The target is the transcriptional regulatory protein DegU from Bifidobacterium bohemicum.

Target sequence: MRTPQLIAAIHSVAQGDAILTPRVTRQVIERGVPRALPAAQREHIRALFSTLSPREADIARLIADGLSNAEIADRLVIQQASVRRNVSRILAKLGLRDRVQIAVEWYRSGM

Starting nanobody, numbered sequentially along the chain: DVQLQASGGGSVQAGGSLRLSCVASQNILDFDFTGWYRQVPGSQRERVALIFDDELDYAGSVEGRFTISRDNAKNSIYLQMNNLKPEDSAVYYCRAADGSDYWGQGTQVTVSS

The two are predicted to dock like this:
């Protein structure tokens, strides 16, 4: 409920200094990332997401919507192993460490 | 524990070539992906080139000039960098992931005009 604390947590995750808990991850999704990001920074993040394949982009969006790998697999009618492989590809292409950072970067981009 | 050791950096003039090497302490075929990233001071690390099981991926800025490859017998991945430009100057890092995330120590590449 404390917006400054939530913003600090997002910043720490974006810098790779911390990992968001499932509860904080839900708060980030429900409250959104502040729109105050500089336009150049938003454009850079959007350019990174444009390097994803259509399947990878769909999975990144579902991660940002808070779905688990099992839920994504069910939604897309694919194996969970395929979801894990796509998450690894997303992390590699975006230069991110974990799936929570995918959700944070998605919301920072304003998508 | 996985160790990655990068080497091959150096100084060259624009238009020159360098080859980076990264040696892994385990079989590189066990990783979900391997690849190279680079970082200029004050900026975030950016993707340069990646190897997935059946696919290579390049950043647009290096496509056609850089070639990533691997030698499974030597547990090594390589980055052949041709037609180098001053904007390619950075610390280059190799990365591998198998659910866990591993980074090598950086190797400096400096391209003078």
């Amino acid at each position: 409920m404390r917006t400054p604390q939530l913003i600090a947590a997002i910043h720490s995750v974006a810098q790779g200094d911390a990992i968001l808990t499932p509860r904080v991850t839900r708060q980030v999704i429900e409250r959104g990332v502040p729109r105050a990001l500089p336009a150049a920074q938003r454009e850079h993040i959007r350019a990174l997401f444009s390097t994803l394949s259509p399947r990878e982009a769909d999975i990144a969006r579902l991660i940002a919507d808070g779905l688990s790998n099992a839920e994504i697999a069910d939604r897309l009618v694919i194996q969970q192993a395929s979801v894990r492989r796509n998450v690894s590809r997303i992390l590699a292409k975006l230069g991110l460490r974990d799936r929570v950072q995918i959700a944070v970067e998605w919301y920072r981009s304003g998508m | 524990d996985v160790q990655l050791q990068a080497s091959g950096g150096g100084s060259v003039q624009a238009g020159g070539s360098l080859r980076l090497s990264c040696v892994a302490s385990q079989n590189i075929l066990d990783f979900d992906f391997t690849g190279w990233y680079r970082q200029v001071p004050g900026s975030q690390r950016e993707r340069v080139a990646l190897i997935f099981d059946d696919e290579l991926d390049y950043a647009g800025s290096v496509e056609g000039r850089f070639t990533i490859s691997r030698d499974n017998a030597k547990n090594s991945i390589y980055l052949q960098m041709n037609n180098l430009k001053p904007e390619d100057s950075a610390v280059y890092y190799c990365r591998a992931a198998d659910g866990s995330d591993y980074w090598g120590q950086g190797t400096q590449v400096t391209v003078s005009s």

Every structure described here, and every gain or loss in binding, is a computational estimate rather than a measurement.

Would changing the binder's phenylalanine 52 to glutamate count as affinity maturation? No, predicted affinity erodes sharply. In the parent sequence, meaning the best design so far, this CDR2 ring rests against the target's Arg89, Ala92 and Lys93. The mutant has no reliable binding pose. Glutamate might seem a good partner for arginine and lysine, but their long side chains also offer hydrocarbon surface, which a ring probably covers better.

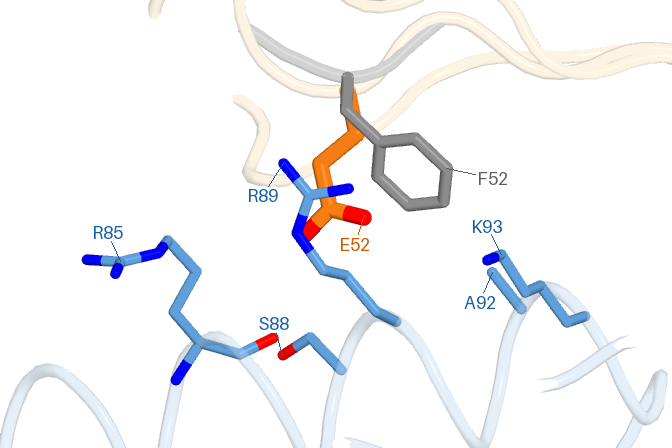
Phenylalanine 52 to glutamate, overlaid on the parent's pose, with the old side chain gray, the new one orange, and target residues including Arg89, Ala92 and Lys93 blue. These views use one predicted model apiece and draw its polar contacts as dashes; the text counts only contacts that most of the models share.

What does changing the binder's glutamate 55 to methionine do to the interaction with the target? It is predicted to loosen it greatly. Glu55, in CDR2, forms a salt bridge with the target's Arg89. Methionine has similar reach but no charge, and the loss of that pairing may be why the mutant cannot be placed on the target with confidence.

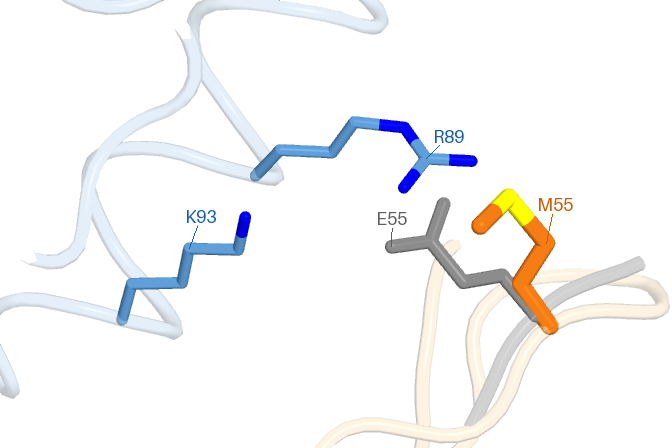
Glutamate 55 to methionine, overlaid on the parent's pose, with the target's Arg89 and Lys93.

Would swapping the parent sequence for a mutant with aspartate 57 to alanine and arginine 95 to proline improve our hit? No, it is a large predicted setback. The binder's Asp57, in CDR2, only grazes the target's Lys93, while Arg95, in CDR3, hydrogen-bonds to the backbone of the target's Leu96. No dependable pose emerges for the mutant. Proline cannot donate that bond and constrains the binder's own backbone, but this mutant alone cannot divide the blame between the substitutions.

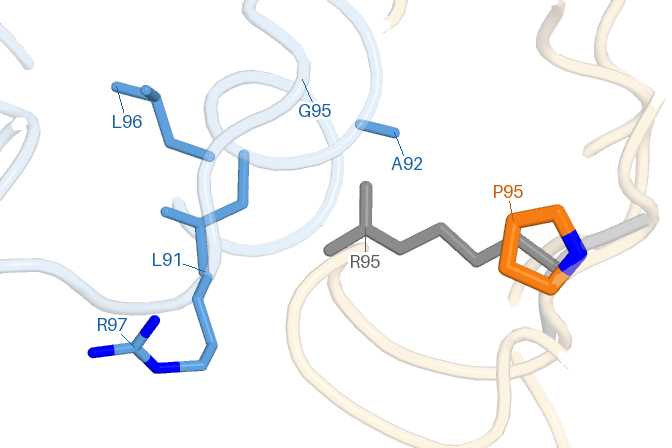
Arginine 95 to proline, overlaid on the parent's pose, with target residues including Leu91, Gly95 and Leu96.

Is binding preserved on changing the binder's arginine 95 to histidine? No, predicted binding is much reduced, and the pose becomes uncertain. Histidine can donate a hydrogen bond, but it is shorter than arginine and mostly uncharged at neutral pH. It probably cannot reach the backbone of the target's Leu96 as arginine does.

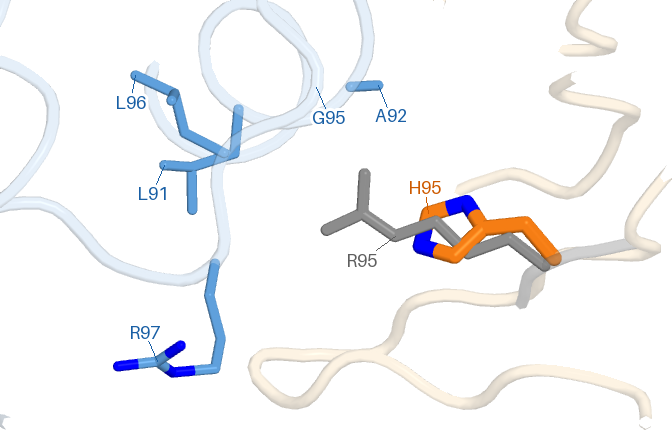
Arginine 95 to histidine, overlaid on the parent's pose, with target residues including Leu91, Ala92 and Leu96.

Does changing the binder's phenylalanine 52 to glutamine weaken or strengthen binding? It weakens predicted binding severely. The ring's fit against the target's Arg89, Ala92 and Lys93 gives way to an unresolved pose. Glutamine is a neutral counterpart of glutamate, so negative charge alone is unlikely to explain the earlier loss here. Both results suggest a need for a broad nonpolar face.

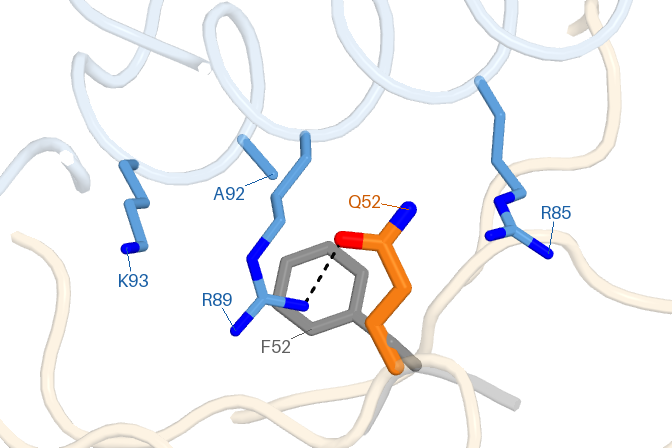
Phenylalanine 52 to glutamine, with the target's Arg85, Arg89, Ala92 and Lys93.

Would the binder substitution aspartate 57 to alanine, on its own, mature affinity? No, computed affinity falls steeply, and no trustworthy pose remains. Asp57 only brushes the target's Lys93, so its contacts do not explain a loss this large, although longer-range attraction between their charges may contribute. It follows that the earlier double mutant's setback cannot be assigned to proline alone.

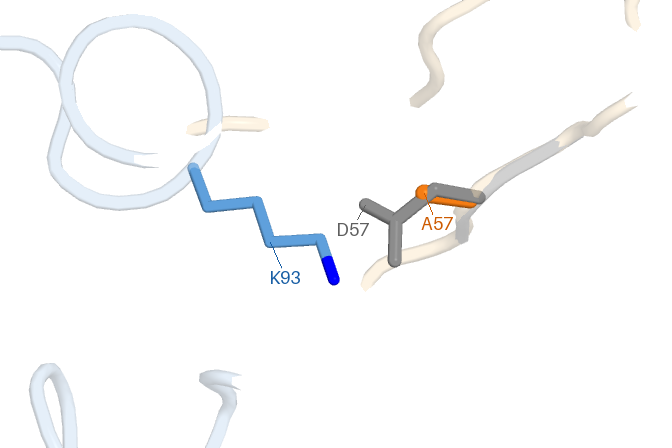
Aspartate 57 to alanine, overlaid on the parent's pose, with the target's Lys93.

What happens to the interaction on changing the binder's leucine 50 to tryptophan? The modelled interaction loosens greatly. Leu50, in CDR2, lies against Ala92 and Lys93 on a target helix, whereas the mutant finds no convincing placement. Tryptophan is also hydrophobic, but its rigid double ring is probably too bulky for a spot so close to the helix.

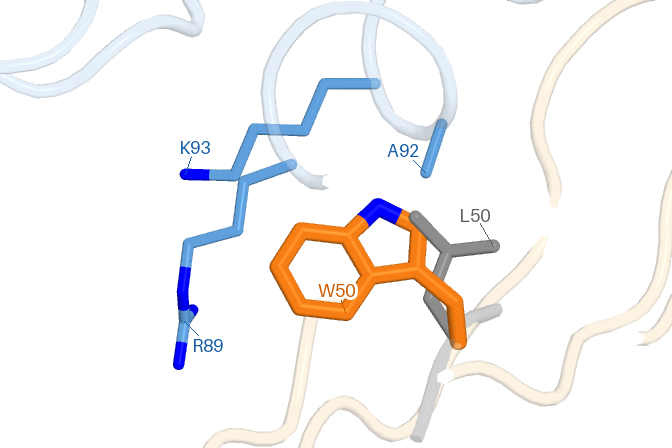
Leucine 50 to tryptophan, overlaid on the parent's pose, with the target's Arg89, Ala92 and Lys93.

Would our hit improve if the parent sequence took on aspartate 32 to histidine and arginine 95 to isoleucine? No, the prediction is a major setback, with no well-defined pose. The binder's Asp32, in CDR1, hydrogen-bonds to the target's Ser88, and Arg95 to the backbone of the target's Leu96. Histidine alters the shape and charge at the first site, and isoleucine has no side-chain donor for the second. Either or both could be responsible.

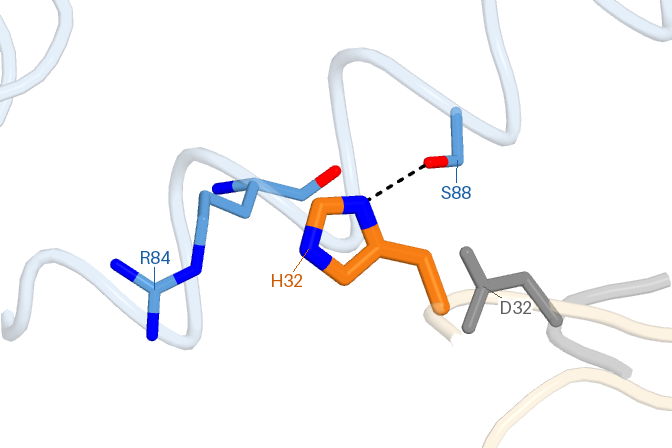
Aspartate 32 to histidine, with the target's Arg84 and Ser88.

Is binding preserved in the binder's aspartate 57 to tryptophan mutant? No, predicted binding is reduced. Tryptophan skims the target's Lys93 much as aspartate does, but the pose shifts. The binder's Asp32 gains a salt bridge with the target's Arg85, and its framework Arg47 leaves the target's Lys93 to lie against Gly95 and hydrogen-bond to the Ala92 backbone.

Meanwhile, the binder's Phe33 loses contact with the target's Ser88, and its framework Tyr37 loses its own hydrogen bond to that Ala92 backbone. The new contacts apparently do not make up for what is lost, and the starting design remains the parent sequence.

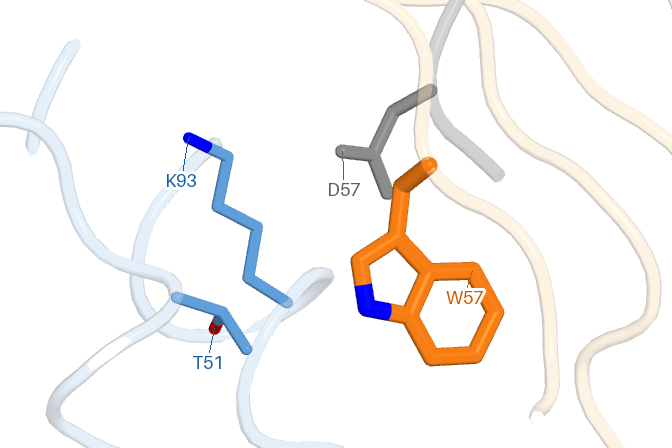
Aspartate 57 to tryptophan, with the target's Thr51 and Lys93.

Do the binder substitutions leucine 29 to serine and glycine 99 to serine together weaken or strengthen binding? They strengthen predicted binding, and both enter the parent sequence. Neither position 29, in CDR1, nor position 99, in CDR3, keeps in contact with the target before or after, so contacts do not explain the gain. Serine is more polar than leucine and less flexible than glycine, which could influence loop shape, but neither substitution can be credited separately.

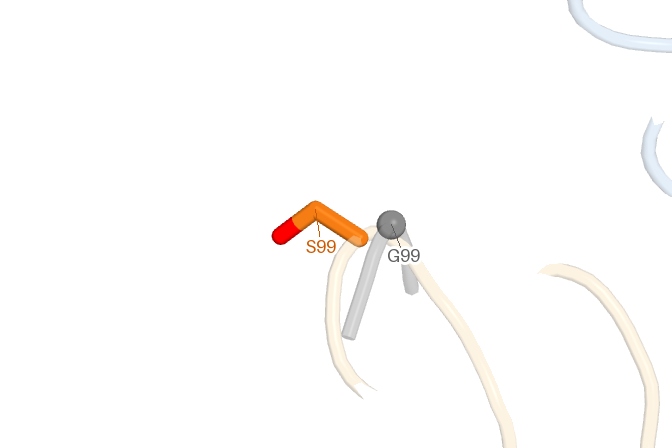
Glycine 99 to serine, with no target residue near enough to be drawn.

Would changing the binder's arginine 95 to tryptophan be considered affinity maturation? No, it heavily erodes expected affinity and leaves the pose in doubt. Tryptophan is large and has a hydrogen-bond donor, but that donor is fixed in an uncharged ring. Together with the histidine result, this suggests that bonding to the backbone of the target's Leu96 depends on arginine's flexible reach and charged tip.

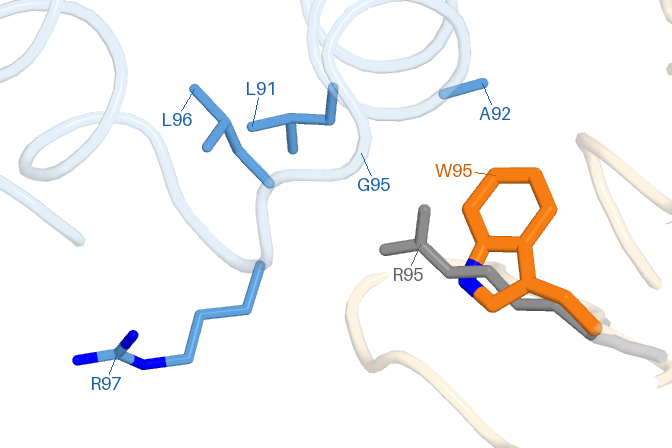
Arginine 95 to tryptophan, overlaid on the parent's pose, with target residues including Leu91, Leu96 and Arg97.

What does changing the binder's phenylalanine 33 to methionine do to the interaction? It is predicted to become far looser. Phe33, in CDR1, covers the target's Ser88 and Ala92, about one helical turn apart, while the mutant has no clear seat on the target. Methionine keeps the position nonpolar, so the ring's flat, rigid shape probably matters too.

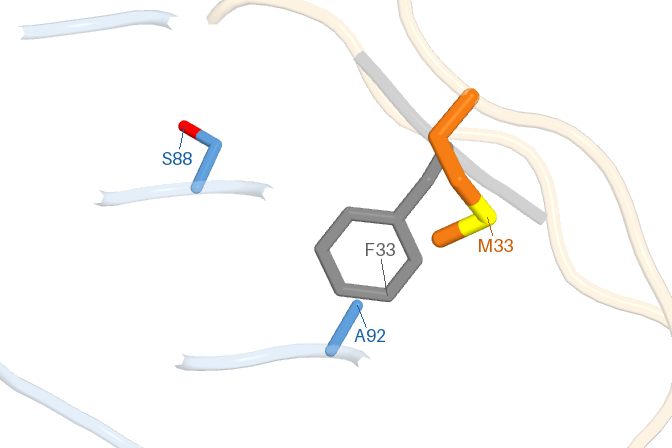
Phenylalanine 33 to methionine, with the target's Ser88 and Ala92.

Would replacing the parent sequence with a mutant carrying phenylalanine 33 to proline and aspartate 57 to threonine improve our hit? No, it is a severe computed setback, and no reliable complex emerges. Proline removes the ring that lies against the target's Ser88 and Ala92, and threonine removes the negative charge near the target's Lys93. Both binder positions are sensitive to other single substitutions, so either could contribute here.

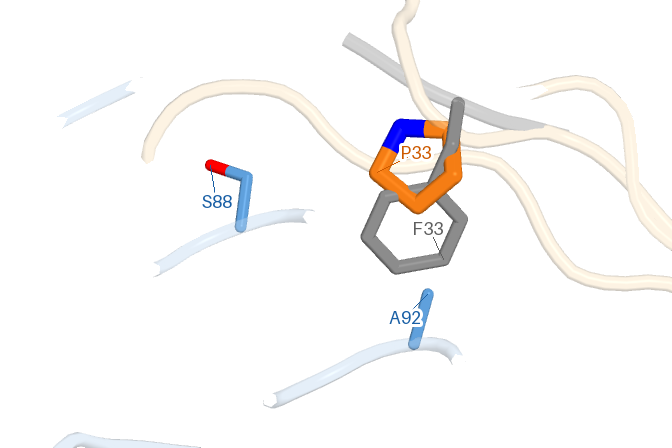
Phenylalanine 33 to proline, overlaid on the parent's pose, with the target's Ser88 and Ala92.

Is binding preserved when the binder carries phenylalanine 33 to tyrosine and aspartate 53 to phenylalanine? No, modelled binding is greatly reduced. Tyr33 still rests against the target's Ser88 and Ala92, and CDR2 position 53 goes from no lasting contact to a glancing one with the target's Arg85. These contacts do not account for the drop. The added hydroxyl, the lost charge or an exposed ring at position 53 could each carry a cost, and this mutant does not separate them.

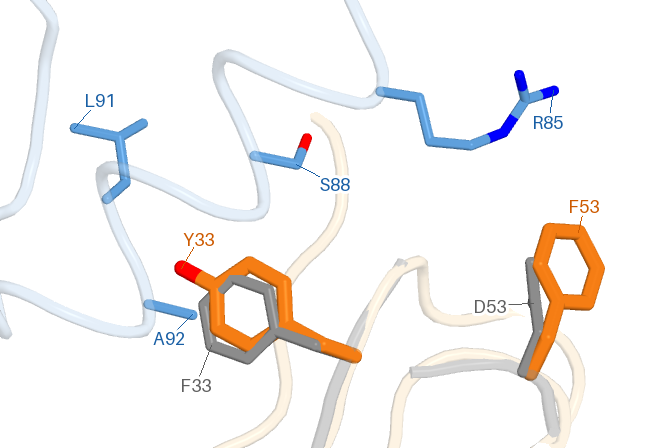
Phenylalanine 33 to tyrosine and aspartate 53 to phenylalanine, with the target's Arg85, Ser88, Leu91 and Ala92.

Does changing the binder's aspartate 32 to tryptophan weaken or strengthen binding? It is expected to weaken it drastically. Aspartate's small carboxylate is a good hydrogen-bond acceptor for the target's Ser88. Tryptophan cannot play that part and adds considerable bulk, either of which may explain why the mutant's placement is uncertain.

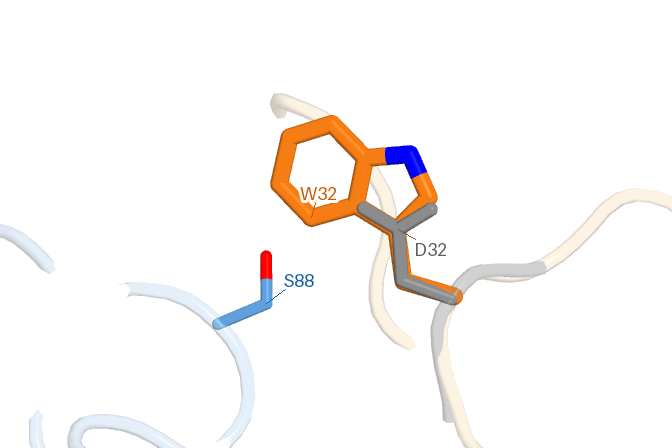
Aspartate 32 to tryptophan, overlaid on the parent's pose, with the target's Ser88.

Would the binder substitution glutamate 55 to aspartate be an affinity-maturing change? Yes, it matures predicted affinity, and Asp55 joins Ser29 and Ser99 in the parent sequence. The salt bridge with the target's Arg89 is present before and after. Unlike methionine, aspartate keeps the charge, and being one methylene shorter than glutamate, it may fit the gap better or give up less freedom on binding.

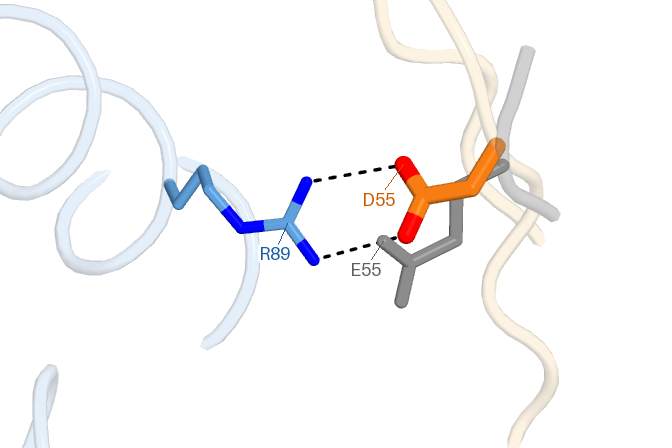
Glutamate 55 to aspartate, with the target's Arg89.

What does changing the binder's alanine 97 to methionine do to the interaction? It tightens the modelled interaction, and this mutant becomes the parent sequence. Ala97, in CDR3, has no persistent contact with the target, whereas Met97 settles against the target's Leu91 and Arg97. Its long, flexible, nonpolar side chain probably reaches surface on the leucine and the arginine's hydrocarbon stem that a methyl group leaves uncovered.

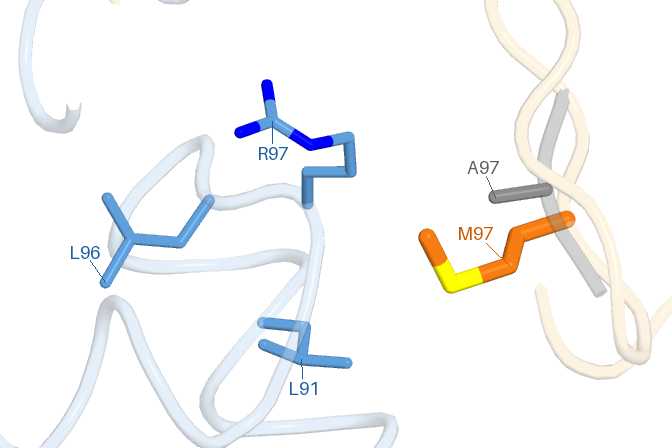
Alanine 97 to methionine, with the target's Leu91, Leu96 and Arg97.

Would swapping the parent sequence for its aspartate 55 to glutamate mutant improve our hit? No, it is a predicted setback, so Asp55 stays. Glutamate retains the salt bridge with the target's Arg89, and the binder's Phe52 even gains contact with the target's Lys93. The preference for the shorter acid thus holds with or without the binder's Met97, and an added contact need not mean a better design.

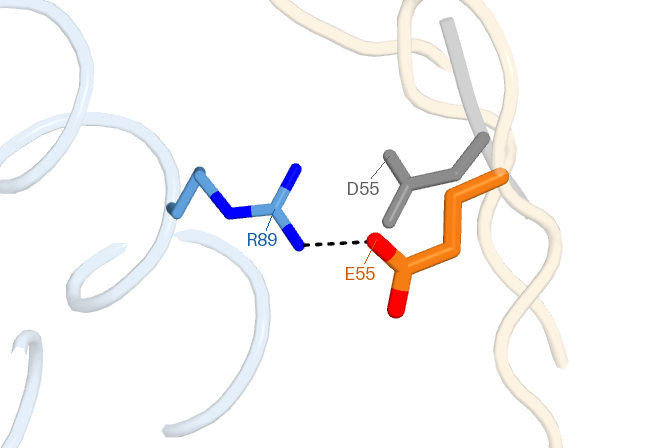
Aspartate 55 to glutamate, with the target's Arg89.

Is binding preserved on changing the binder's aspartate 101 to tryptophan? No, computed binding is far weaker, and the mutant lacks a dependable pose. Asp101, in CDR3, makes only marginal contact with the target's Arg97, too little to explain the result. Lost charge attraction or disturbance of the loop by the large ring are both possible.

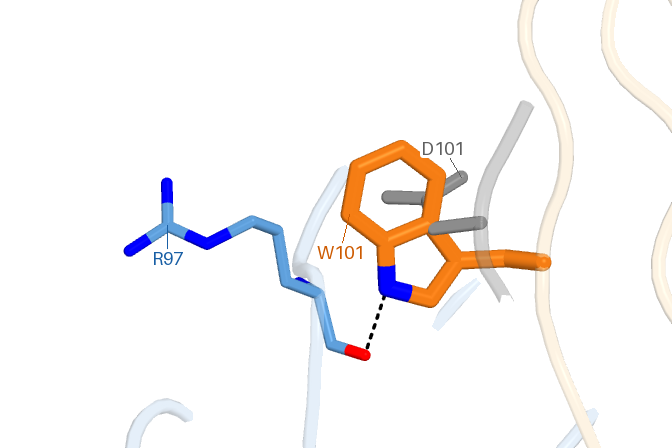
Aspartate 101 to tryptophan, with the target's Arg97.

The best design overall combines leucine 29 to serine, glutamate 55 to aspartate, alanine 97 to methionine and glycine 99 to serine. It is predicted to bind far better than the starting nanobody, and its interface is modelled with confidence.

Final sequence: DVQLQASGGGSVQAGGSLRLSCVASQNISDFDFTGWYRQVPGSQRERVALIFDDDLDYAGSVEGRFTISRDNAKNSIYLQMNNLKPEDSAVYYCRAMDSSDYWGQGTQVTVSS

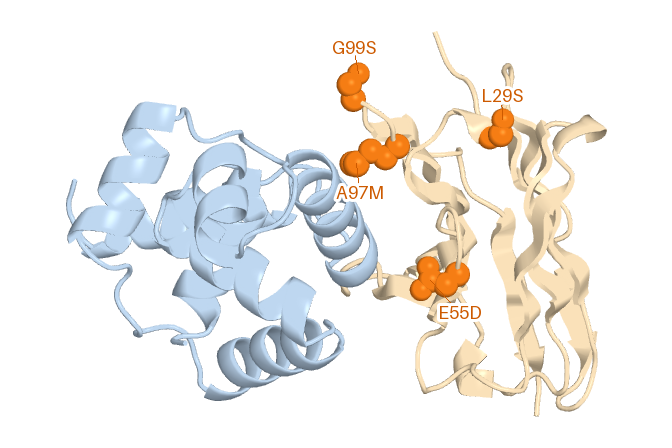
The whole final complex, with the target pale blue, the binder pale orange and the side chains that differ from the start as orange spheres.

The predictions favor a binder that covers the target's helical stretch from Ser88 to Lys93 and reaches the loop from Gly95 to Arg97. For nonpolar contact, they favor phenylalanine at binder position 33 against the target's Ser88 and Ala92, leucine at 50 against Ala92 and Lys93, phenylalanine at 52 against Arg89 and Ala92, and methionine at 97 against Leu91 and Arg97.

For polar contact, they favor aspartate at binder position 32 for the target's Ser88, an acid at 55, preferably aspartate, for Arg89, and arginine at 95, which in the final design hydrogen-bonds to the backbone of Leu91 as well as Leu96. In the binder's framework, Tyr37 bonds to the target's Ala92 backbone and Arg47 lies against the target's Thr51 and Lys93, although neither is tested by substitution. The predictions also support keeping the binder's Ser29 and Ser99 as a pair, and its Asp57 and Asp101 despite their slight contacts.

They argue against making binder position 52 polar, trading the ring at 33 for a flexible chain, removing the charge at 55 or 57, or replacing Arg95. Bulk alone is no remedy, since tryptophan lowers predicted binding at positions 32, 50, 57, 95 and 101. The enlargement favored on its own is at position 97, where a flexible side chain reaches the target from a position that had no lasting contact to lose.